Side-chain swaps in an antibody against a Pseudomonas carboxymuconolactone decarboxylase family protein

The starting design is an antibody Fv bound, in the model, to a carboxymuconolactone decarboxylase family protein from an unclassified Pseudomonas. The structures and effects described here come from a structural model and are plausible predictions that no experiment has checked.

Target: MSASMDTGREHQNRYPQKFTELNDNVLFGDMWTRTELKPRECSLATVVAMVAMYRLEQLLFDLKRALDNGLCVDELAEVITHLAFYSGWPTAASALNFLSELQACLPIRQE

Starting design: VH: EVQLVESGGGLIQPGGSLRLSCVVSGFTFSDYKMSWIRQAPGKGLEWVSVIYVRGDTYYADSVKGRFTISRDSSQNTLYLQMNSLRAEDTAVYYCARELGGLNAWGQGTLVTVSS VL: DIQMTQSPSPLSASVGDRVTITCQASQDIYAFLNWYQQKPGKAPKLLIHDASRLRAGVPSRFSGSGSGTDFTFTISSLQPEDIATYYCQQSLPPPSTFGGGTKVEIK

A model of the two together, with the target as the first chain:
């Protein structure tokens, strides 16, 4: 096995090296740092895509990133509710459960 | 190029006050969650404070009531007002930007609280 | 506040060794955990976010895993440039907390 294959790294073992390189260097290293969209807008688009396509395995991470990037729980709830009428009630209901789970982690506001 | 530059550190007596500044460039400051982290000499990292994009602020218990995080987006500057300083506040203070973790850090400014 | 317990501290290993560092949270933090590398006299550098996601440009010998309360950071083949102190950090809920750090040395 070449030195470029990390035996302790699950993601490399599952993917071609080029796919991993593009994911790490282009998606996370470039697309999220571009200025044509604000981080808030990138997060909104990502959450919409994950909910609409019923790809909820990663949704908790994307919701947390959305909060970090300036979306709030009320805005995310509104987006998910809107999507129920276009992408189906089950995916929206499941997404609201993840949002509630994240909301339970939010602190009491400090002054 | 993303840069964060801390300043305002120095030697101060217990009970004194200092204001740290972090001037940022290479990104739109108001779009990102920002934090202060400190490290006492020879010790580990300690999170101090955070300001969220929407303006909410949080503090470590050890500094609550004495330190205030704030920002001036027109000046691209993050502040840490430190009052009632104690010897245990002696540390290098870093500012850092949140984007998938604390992905950009300044080089730090030393605050020494000593008689 | 959430306590983050990191071990071992310190750690000595030879070039080429597999190095494993663990981090345990005092309560469930899902996968909201980051890993940082700090070399002497320098600011920390983010290596891994959200337990297992490598930051762009981080060498593939670094990896992370875990969820809930138990997290693992691995260097598959230690290189001389990996001598540093490594910290875990829980990133939600505030207040955020760091582990005590693991200094990795060449023996």
């Amino acid at each position: 096995m070449s030195a470029s294959m990390d035996t302790g790294r699950e993601h490399q073992n599952r993917y071609p090296q080029k796919f991993t390189e593009l994911n790490d260097n282009v998606l996370f290293g470039d697309m999220w740092t571009r200025t044509e969209l604000k981080p808030r807008e990138c997060s909104l688009a990502t959450v919409v895509a994950m909910v609409a396509m019923y790809r909820l395995e990663q949704l908790l991470f994307d919701l947390k990133r959305a909060l970090d990037n300036g979306l709030c729980v009320d805005e995310l709830a509104e987006v998910i509710t809107h999507l129920a009428f276009y992408s189906g009630w089950p995916t929206a209901a499941s997404a609201l459960n993840f949002l509630s789970e994240l909301q339970a982690c939010l602190p009491i506001r400090q002054e | 190029e993303v840069q964060l530059v801390e300043s305002g550190g120095g030697l101060i007596q217990p009970g004194g006050s200092l204001r740290l500044s972090c001037v940022v460039s290479g990104f739109t400051f108001s779009d990102y969650k920002m934090s202060w982290i400190r490290q006492a000499p020879g010790k580990g990292l300690e999170w101090v404070s955070v300001i969220y994009v929407r303006g909410d602020t949080y503090y470590a218990d050890s500094v609550k009531g004495r330190f205030t995080i704030s920002r001036d987006s027109s000046q691209n500057t993050l502040y840490l007002q430190m009052n009632s300083l104690r010897a245990e506040d002696t540390a290098v203070y870093y500012c850092a930007r949140e984007l998938g973790g604390l992905n950009a850090w300044g080089q730090g400014t030393l605050v020494t609280v000593s008689s | 506040d959430i306590q983050m317990t990191q071990s071992p501290s310190p750690l000595s290993a030879s070039v080429g060794d597999r190095v494993t560092i663990t981090c345990q949270a005092s309560q469930d933090i899902y996968a909201f955990l980051n890993w940082y590398q700090q070399k002497p006299g320098k600011a920390p550098k983010l290596l891994i976010h959200d337990a297992s996601r490598l930051r762009a440009g981080v060498p593939s010998r670094f990896s992370g895993s875990g969820s809930g309360t138990d997290f693992t950071f691995t260097i598959s083949s230690l290189q001389p440039e990996d001598i540093a102190t490594y910290y875990c950090q829980q990133s939600l809920p505030p207040p955020s907390t760091f582990g005590g750090g693991t200094k990795v040395e060449i023996k």

Binder residues are labelled VH or VL and numbered sequentially along each chain; unlabelled residues belong to the target. VH sits over Lys38, Pro39 and the stretch around Asp68 and Gly70, reaching toward Pro107. VL covers a helical face bearing Leu60, Phe61, Lys64 and Leu102. Each candidate is built from the running best and compared with it.

Candidate 1. VH Lys33, in CDR-H1, forms a salt bridge with Asp68 but lies near the like-charged Lys64. What does K33W do? Prediction: The swap is strongly disfavored by the calculation. No reliable pose emerges, so any explanation is tentative, but a bulky, uncharged indole cannot replace the salt bridge.

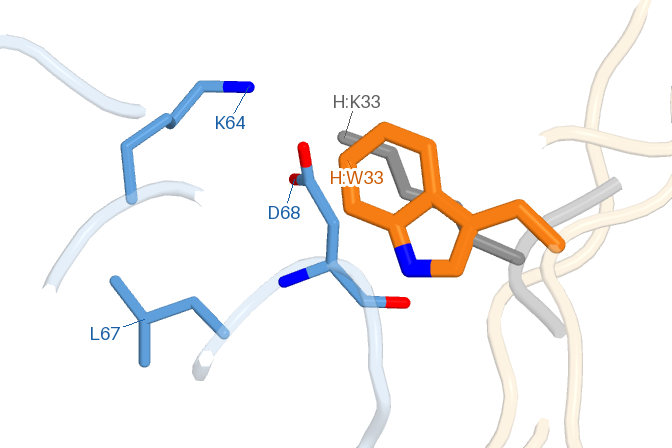
VH K33W with Lys64, Leu67 and Asp68, showing the old side chain in gray, the new in orange and target residues in blue. These views use one predicted model apiece and draw its polar contacts as dashes; only those that persist from model to model count as bonds in the text.

Candidate 2. VH Thr57, in CDR-H2, only grazes Gln110. How does T57I fare? Prediction: It is predicted to be neutral and is not kept. Isoleucine just brushes Gln110 and Glu111, probably too peripheral for added hydrophobicity to matter.

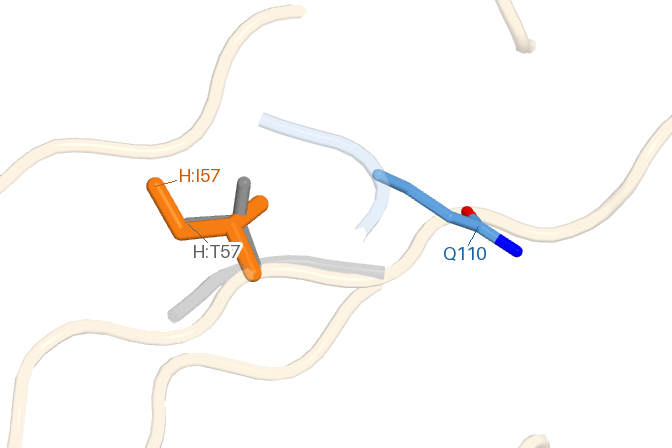
VH T57I near Gln110.

Candidate 3. VH Arg54, in CDR-H2, touches Gly70 and Cys72, hydrogen-bonds to the Gly70 backbone and pairs with Glu75, close to the positive Arg40. What follows from R54P? Prediction: The swap is expected to enhance affinity, giving a new running best. Proline retains only the Gly70 contact. Relief from repulsion by Arg40, or a stiffer loop, may outweigh the lost polar bonds.

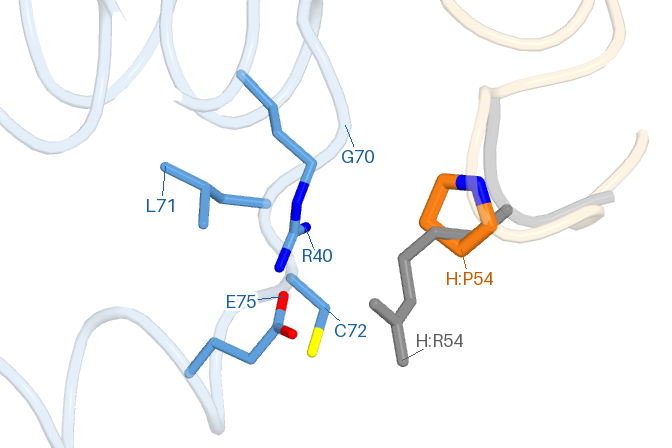
VH R54P with Arg40, Gly70, Cys72 and Glu75.

Candidate 4. VL Tyr30, in CDR-L1, rests on Leu60 and hydrogen-bonds to Glu101. What is the effect of Y30I? Prediction: The calculation disfavors it. Isoleucine still meets Leu60 but has no hydroxyl for Glu101, a likely source of the cost.

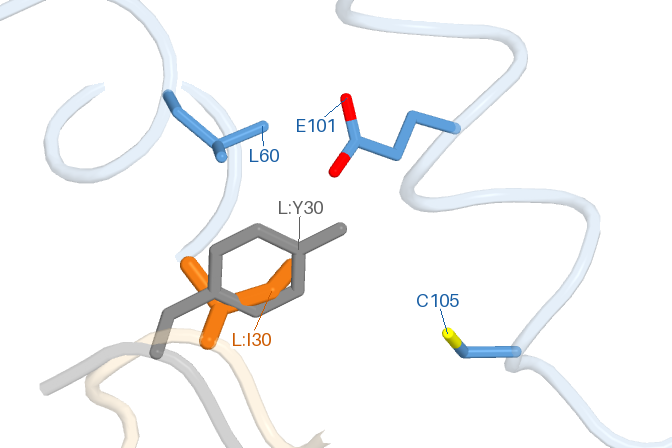
VL Y30I with Leu60, Glu101 and Cys105.

Candidate 5. VL His49, a framework residue, lies against Phe28. What happens with H49R? Prediction: This swap is predicted to destabilize the complex. Arginine keeps the Phe28 contact, but the pose moves, and its positive charge is probably unwelcome beside Arg65.

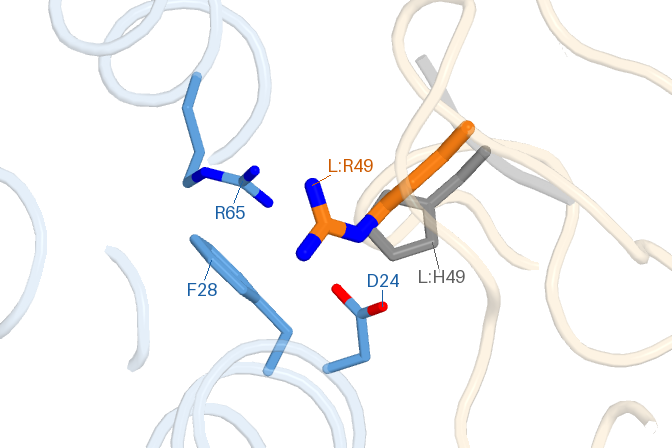
VL H49R with Asp24, Phe28 and Arg65.

Candidate 6. VL Tyr30 still contacts Leu60 and Glu101. How does Y30V compare? Prediction: Reduced affinity is expected. Valine touches Met1 and Leu60 in an altered pose. Like isoleucine, it gives up the Glu101 hydrogen bond, which may explain both results.

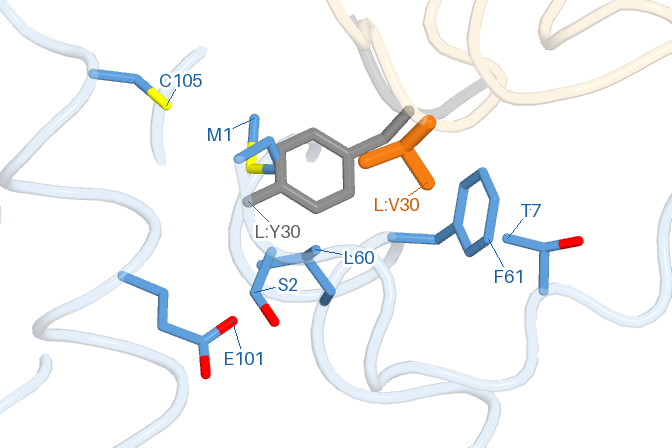
VL Y30V with Met1, Leu60, Phe61 and Glu101.

Candidate 7. VH Gly100, in CDR-H3, makes only glancing contact with Arg65. What comes of G100R? Prediction: It is predicted to be deleterious. Arginine reaches Phe28 and forms a salt bridge with Asp24, but also presses against Arg65. The pose changes and VH Tyr32 leaves Pro39, so repulsion and displacement plausibly outweigh the gains.

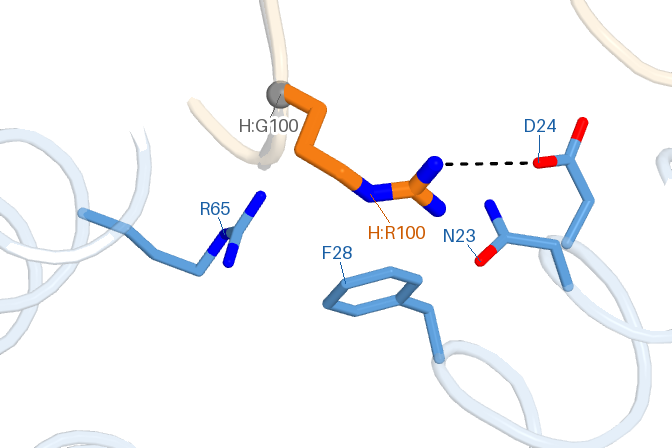
VH G100R with Asp24, Phe28 and Arg65, the old binder overlaid on the new pose.

Candidate 8. VH Tyr58, in CDR-H2, lies on Pro107. What does Y58L change? Prediction: A large loss of affinity is expected. Leucine only skims Pro107 and Gln110, and the binder shifts, separating VH Pro54 from Gly70. A flat aromatic ring probably covers this proline better than a branched side chain.

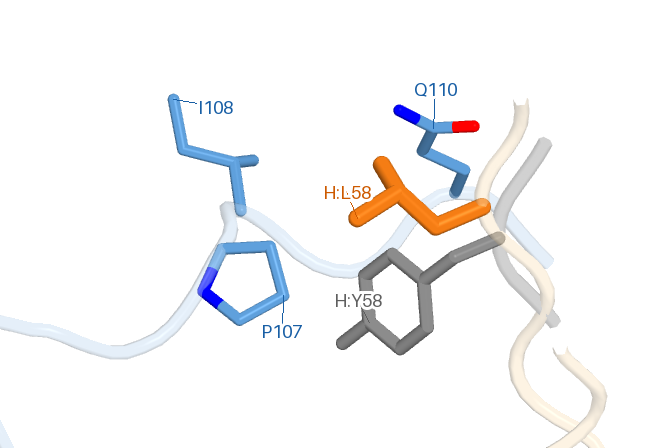
VH Y58L with Pro107, Ile108 and Gln110.

Candidate 9. VH Tyr32, in CDR-H1, sits against Pro39. How is Y32W judged? Prediction: The swap is disfavored by the calculation. Tryptophan keeps Pro39 and adds the target's Trp32 and Thr33, while the pose moves and VL Arg53 loses Phe28. The larger ring may disturb the fit, though the contacts offer no clear explanation.

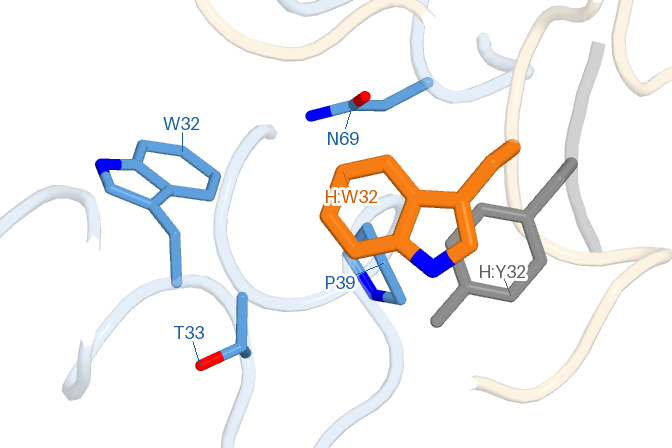
VH Y32W with the target's Trp32, Thr33 and Pro39.

Candidate 10. VL Phe32, in CDR-L1, nestles among Leu60, Phe61 and Lys64. What results from F32Y? Prediction: It is predicted to destabilize the complex severely. The new hydroxyl bonds to the Leu60 backbone, but packing against that residue is lost and the pose changes. This largely nonpolar site seems to have little room for an added polar group.

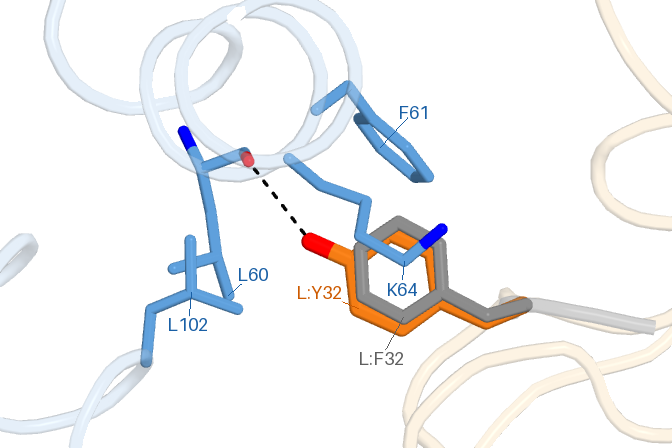
VL F32Y with Leu60, Phe61, Lys64 and Leu102.

Candidate 11. VH Gly100 grazes Arg65, while VL Tyr30 contacts Leu60 and Glu101. What do VH G100L and VL Y30V do together? Prediction: The pair is predicted to be beneficial, and both swaps enter the running best. VH Leu100 packs against Phe28 and Arg65, VL Val30 stays on Leu60, and VL Arg53 gains a salt bridge with Asp24. Since Y30V alone is disfavored, the benefit probably comes from leucine, which fills space without arginine's charge. G100L is not tested alone, however, and the swaps may cooperate.

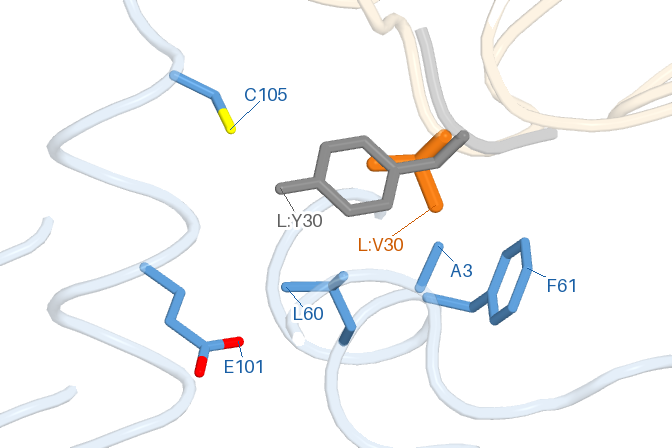
VL Y30V with Leu60, Phe61, Glu101 and Cys105.

Candidate 12. VH Leu99, in CDR-H3, touches Thr33 and Pro39. Where does L99I lead? Prediction: It is expected to reduce affinity. Isoleucine holds Pro39 but loses Thr33, and VH contacts with Arg109 and Gln110 also disappear. Branching nearer the backbone probably suits this spot less well.

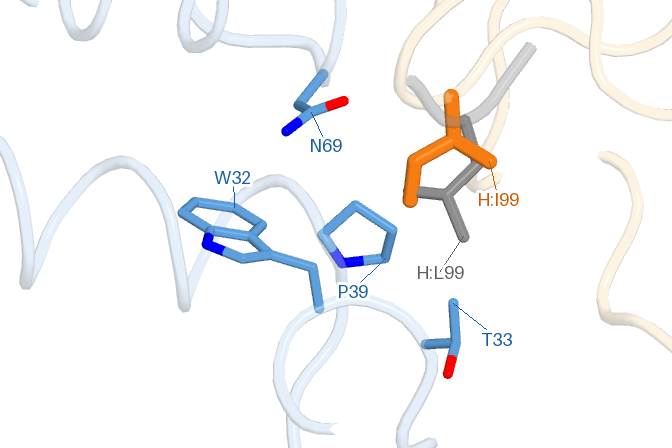
VH L99I with the target's Trp32, Thr33, Pro39 and Asn69.

Candidate 13. VH Tyr58 now leans on Arg109. What is the effect of Y58F? Prediction: The calculation has no clear preference, so tyrosine stays. Phenylalanine contacts Pro107, Arg109 and Gln110. Taken with Y58L, this suggests that the ring matters and the hydroxyl is dispensable.

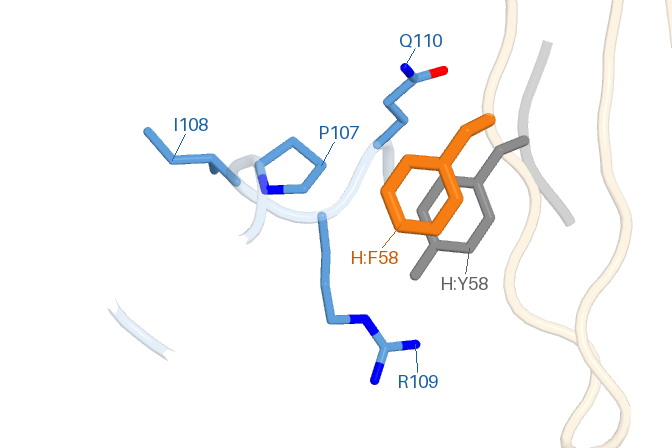
VH Y58F with Pro107, Arg109 and Gln110.

Candidate 14. VL Arg53, in CDR-L2, pairs with Asp24 and rests on Phe28. How does R53Y fare? Prediction: The swap is predicted to be neutral and is set aside. Tyrosine lies against His11, Asn23 and Phe28, and this broader packing may offset the missing salt bridge.

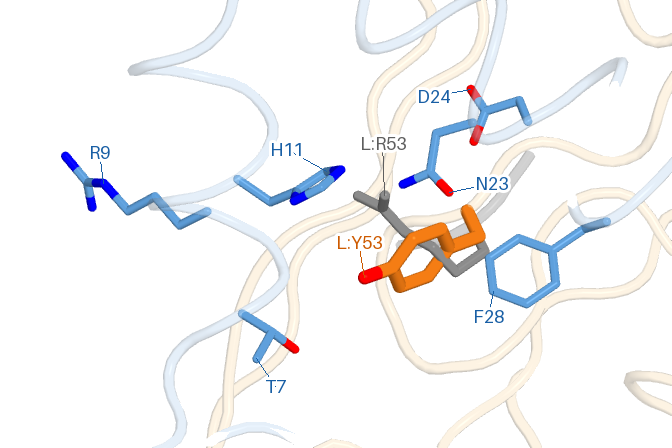
VL R53Y with His11, Asn23, Asp24 and Phe28.

Candidate 15. VL Pro94, in CDR-L3, scarcely reaches Pro107. What happens with P94E? Prediction: It is predicted to stabilize the complex and joins the running best. The pose adjusts, VL Glu94 forms a backbone-to-backbone hydrogen bond with Cys105, and VL Phe32 gains Leu102. Proline lacks an amide hydrogen and restricts the loop, so removing it may matter more than adding a charge.

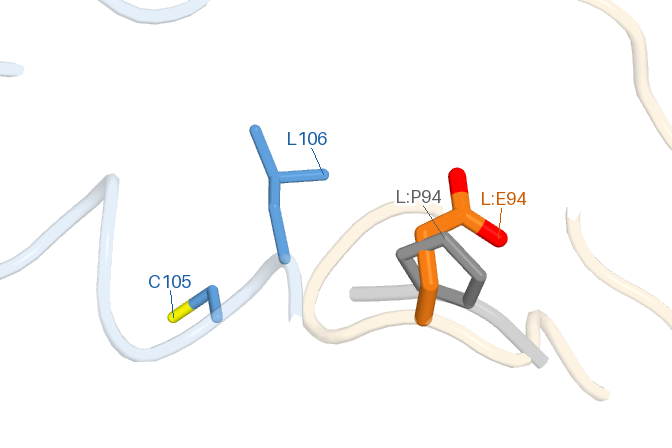
VL P94E with Cys105 and Leu106, the old binder overlaid on the new pose.

Candidate 16. VH Tyr52, in CDR-H2, packs against Leu67. What does Y52F do? Prediction: A deleterious effect is predicted. Phenylalanine only brushes Leu67, the pose moves and VH Glu98 loses its packing against Asp68. The hydroxyl may help seat the ring, although no hydrogen bond to the target accounts for this.

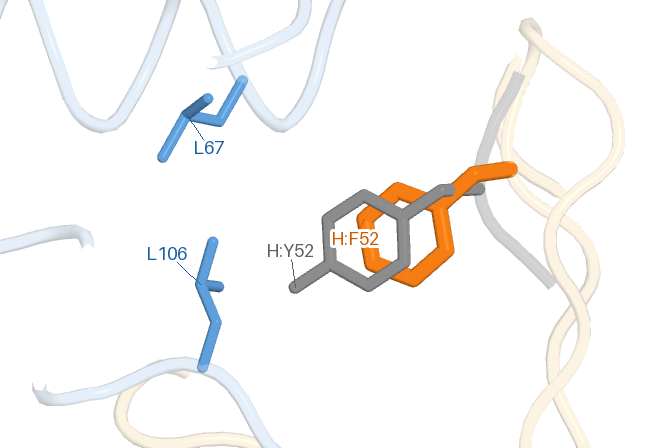
VH Y52F with Leu67 and Leu106.

The best design overall is candidate 15, carrying VH R54P and G100L with VL Y30V and P94E. It is expected to have much higher affinity than the starting design, and its interface is modelled with confidence.

Final design: VH: EVQLVESGGGLIQPGGSLRLSCVVSGFTFSDYKMSWIRQAPGKGLEWVSVIYVPGDTYYADSVKGRFTISRDSSQNTLYLQMNSLRAEDTAVYYCARELLGLNAWGQGTLVTVSS VL: DIQMTQSPSPLSASVGDRVTITCQASQDIVAFLNWYQQKPGKAPKLLIHDASRLRAGVPSRFSGSGSGTDFTFTISSLQPEDIATYYCQQSLPEPSTFGGGTKVEIK

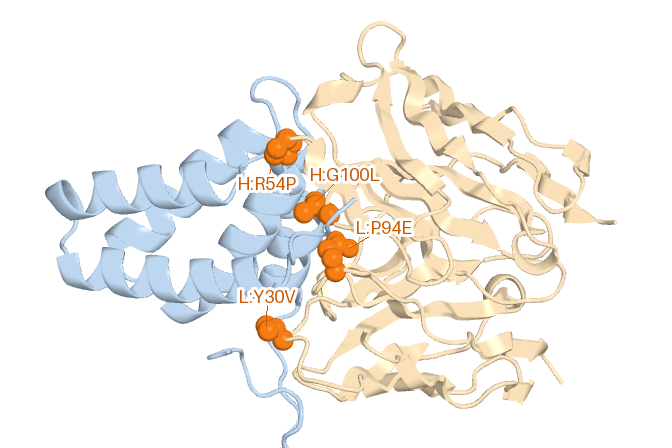
The final complex, with the target in pale blue, the binder in pale orange and side chains that differ from the start as orange spheres.

For this target, the predictions favor phenylalanine at VL 32 among Leu60, Phe61, Lys64 and Leu102, and lysine at VH 33 opposite Asp68. They favor an aromatic ring at VH 58 near Pro107, tyrosine at VH 52 against Leu67, and tyrosine at VH 32 and leucine at VH 99 on the Pro39 side. Proline suits VH 54 beside Gly70, while VL 94 appears to need a backbone free to bond with Cys105. Around Phe28, histidine suits VL 49, arginine or tyrosine serves at VL 53, and uncharged leucine is favored at VH 100, at least alongside VL Val30.

The calculations argue against new positive charge near Arg65, tryptophan at VH 32 or 33, a hydroxyl on the VL 32 ring, and replacing VL Tyr30 with isoleucine or valine as a lone swap. An extra hydrogen bond or salt bridge does not by itself earn a better prediction; the shape and charge of the side chain must also suit its neighbors.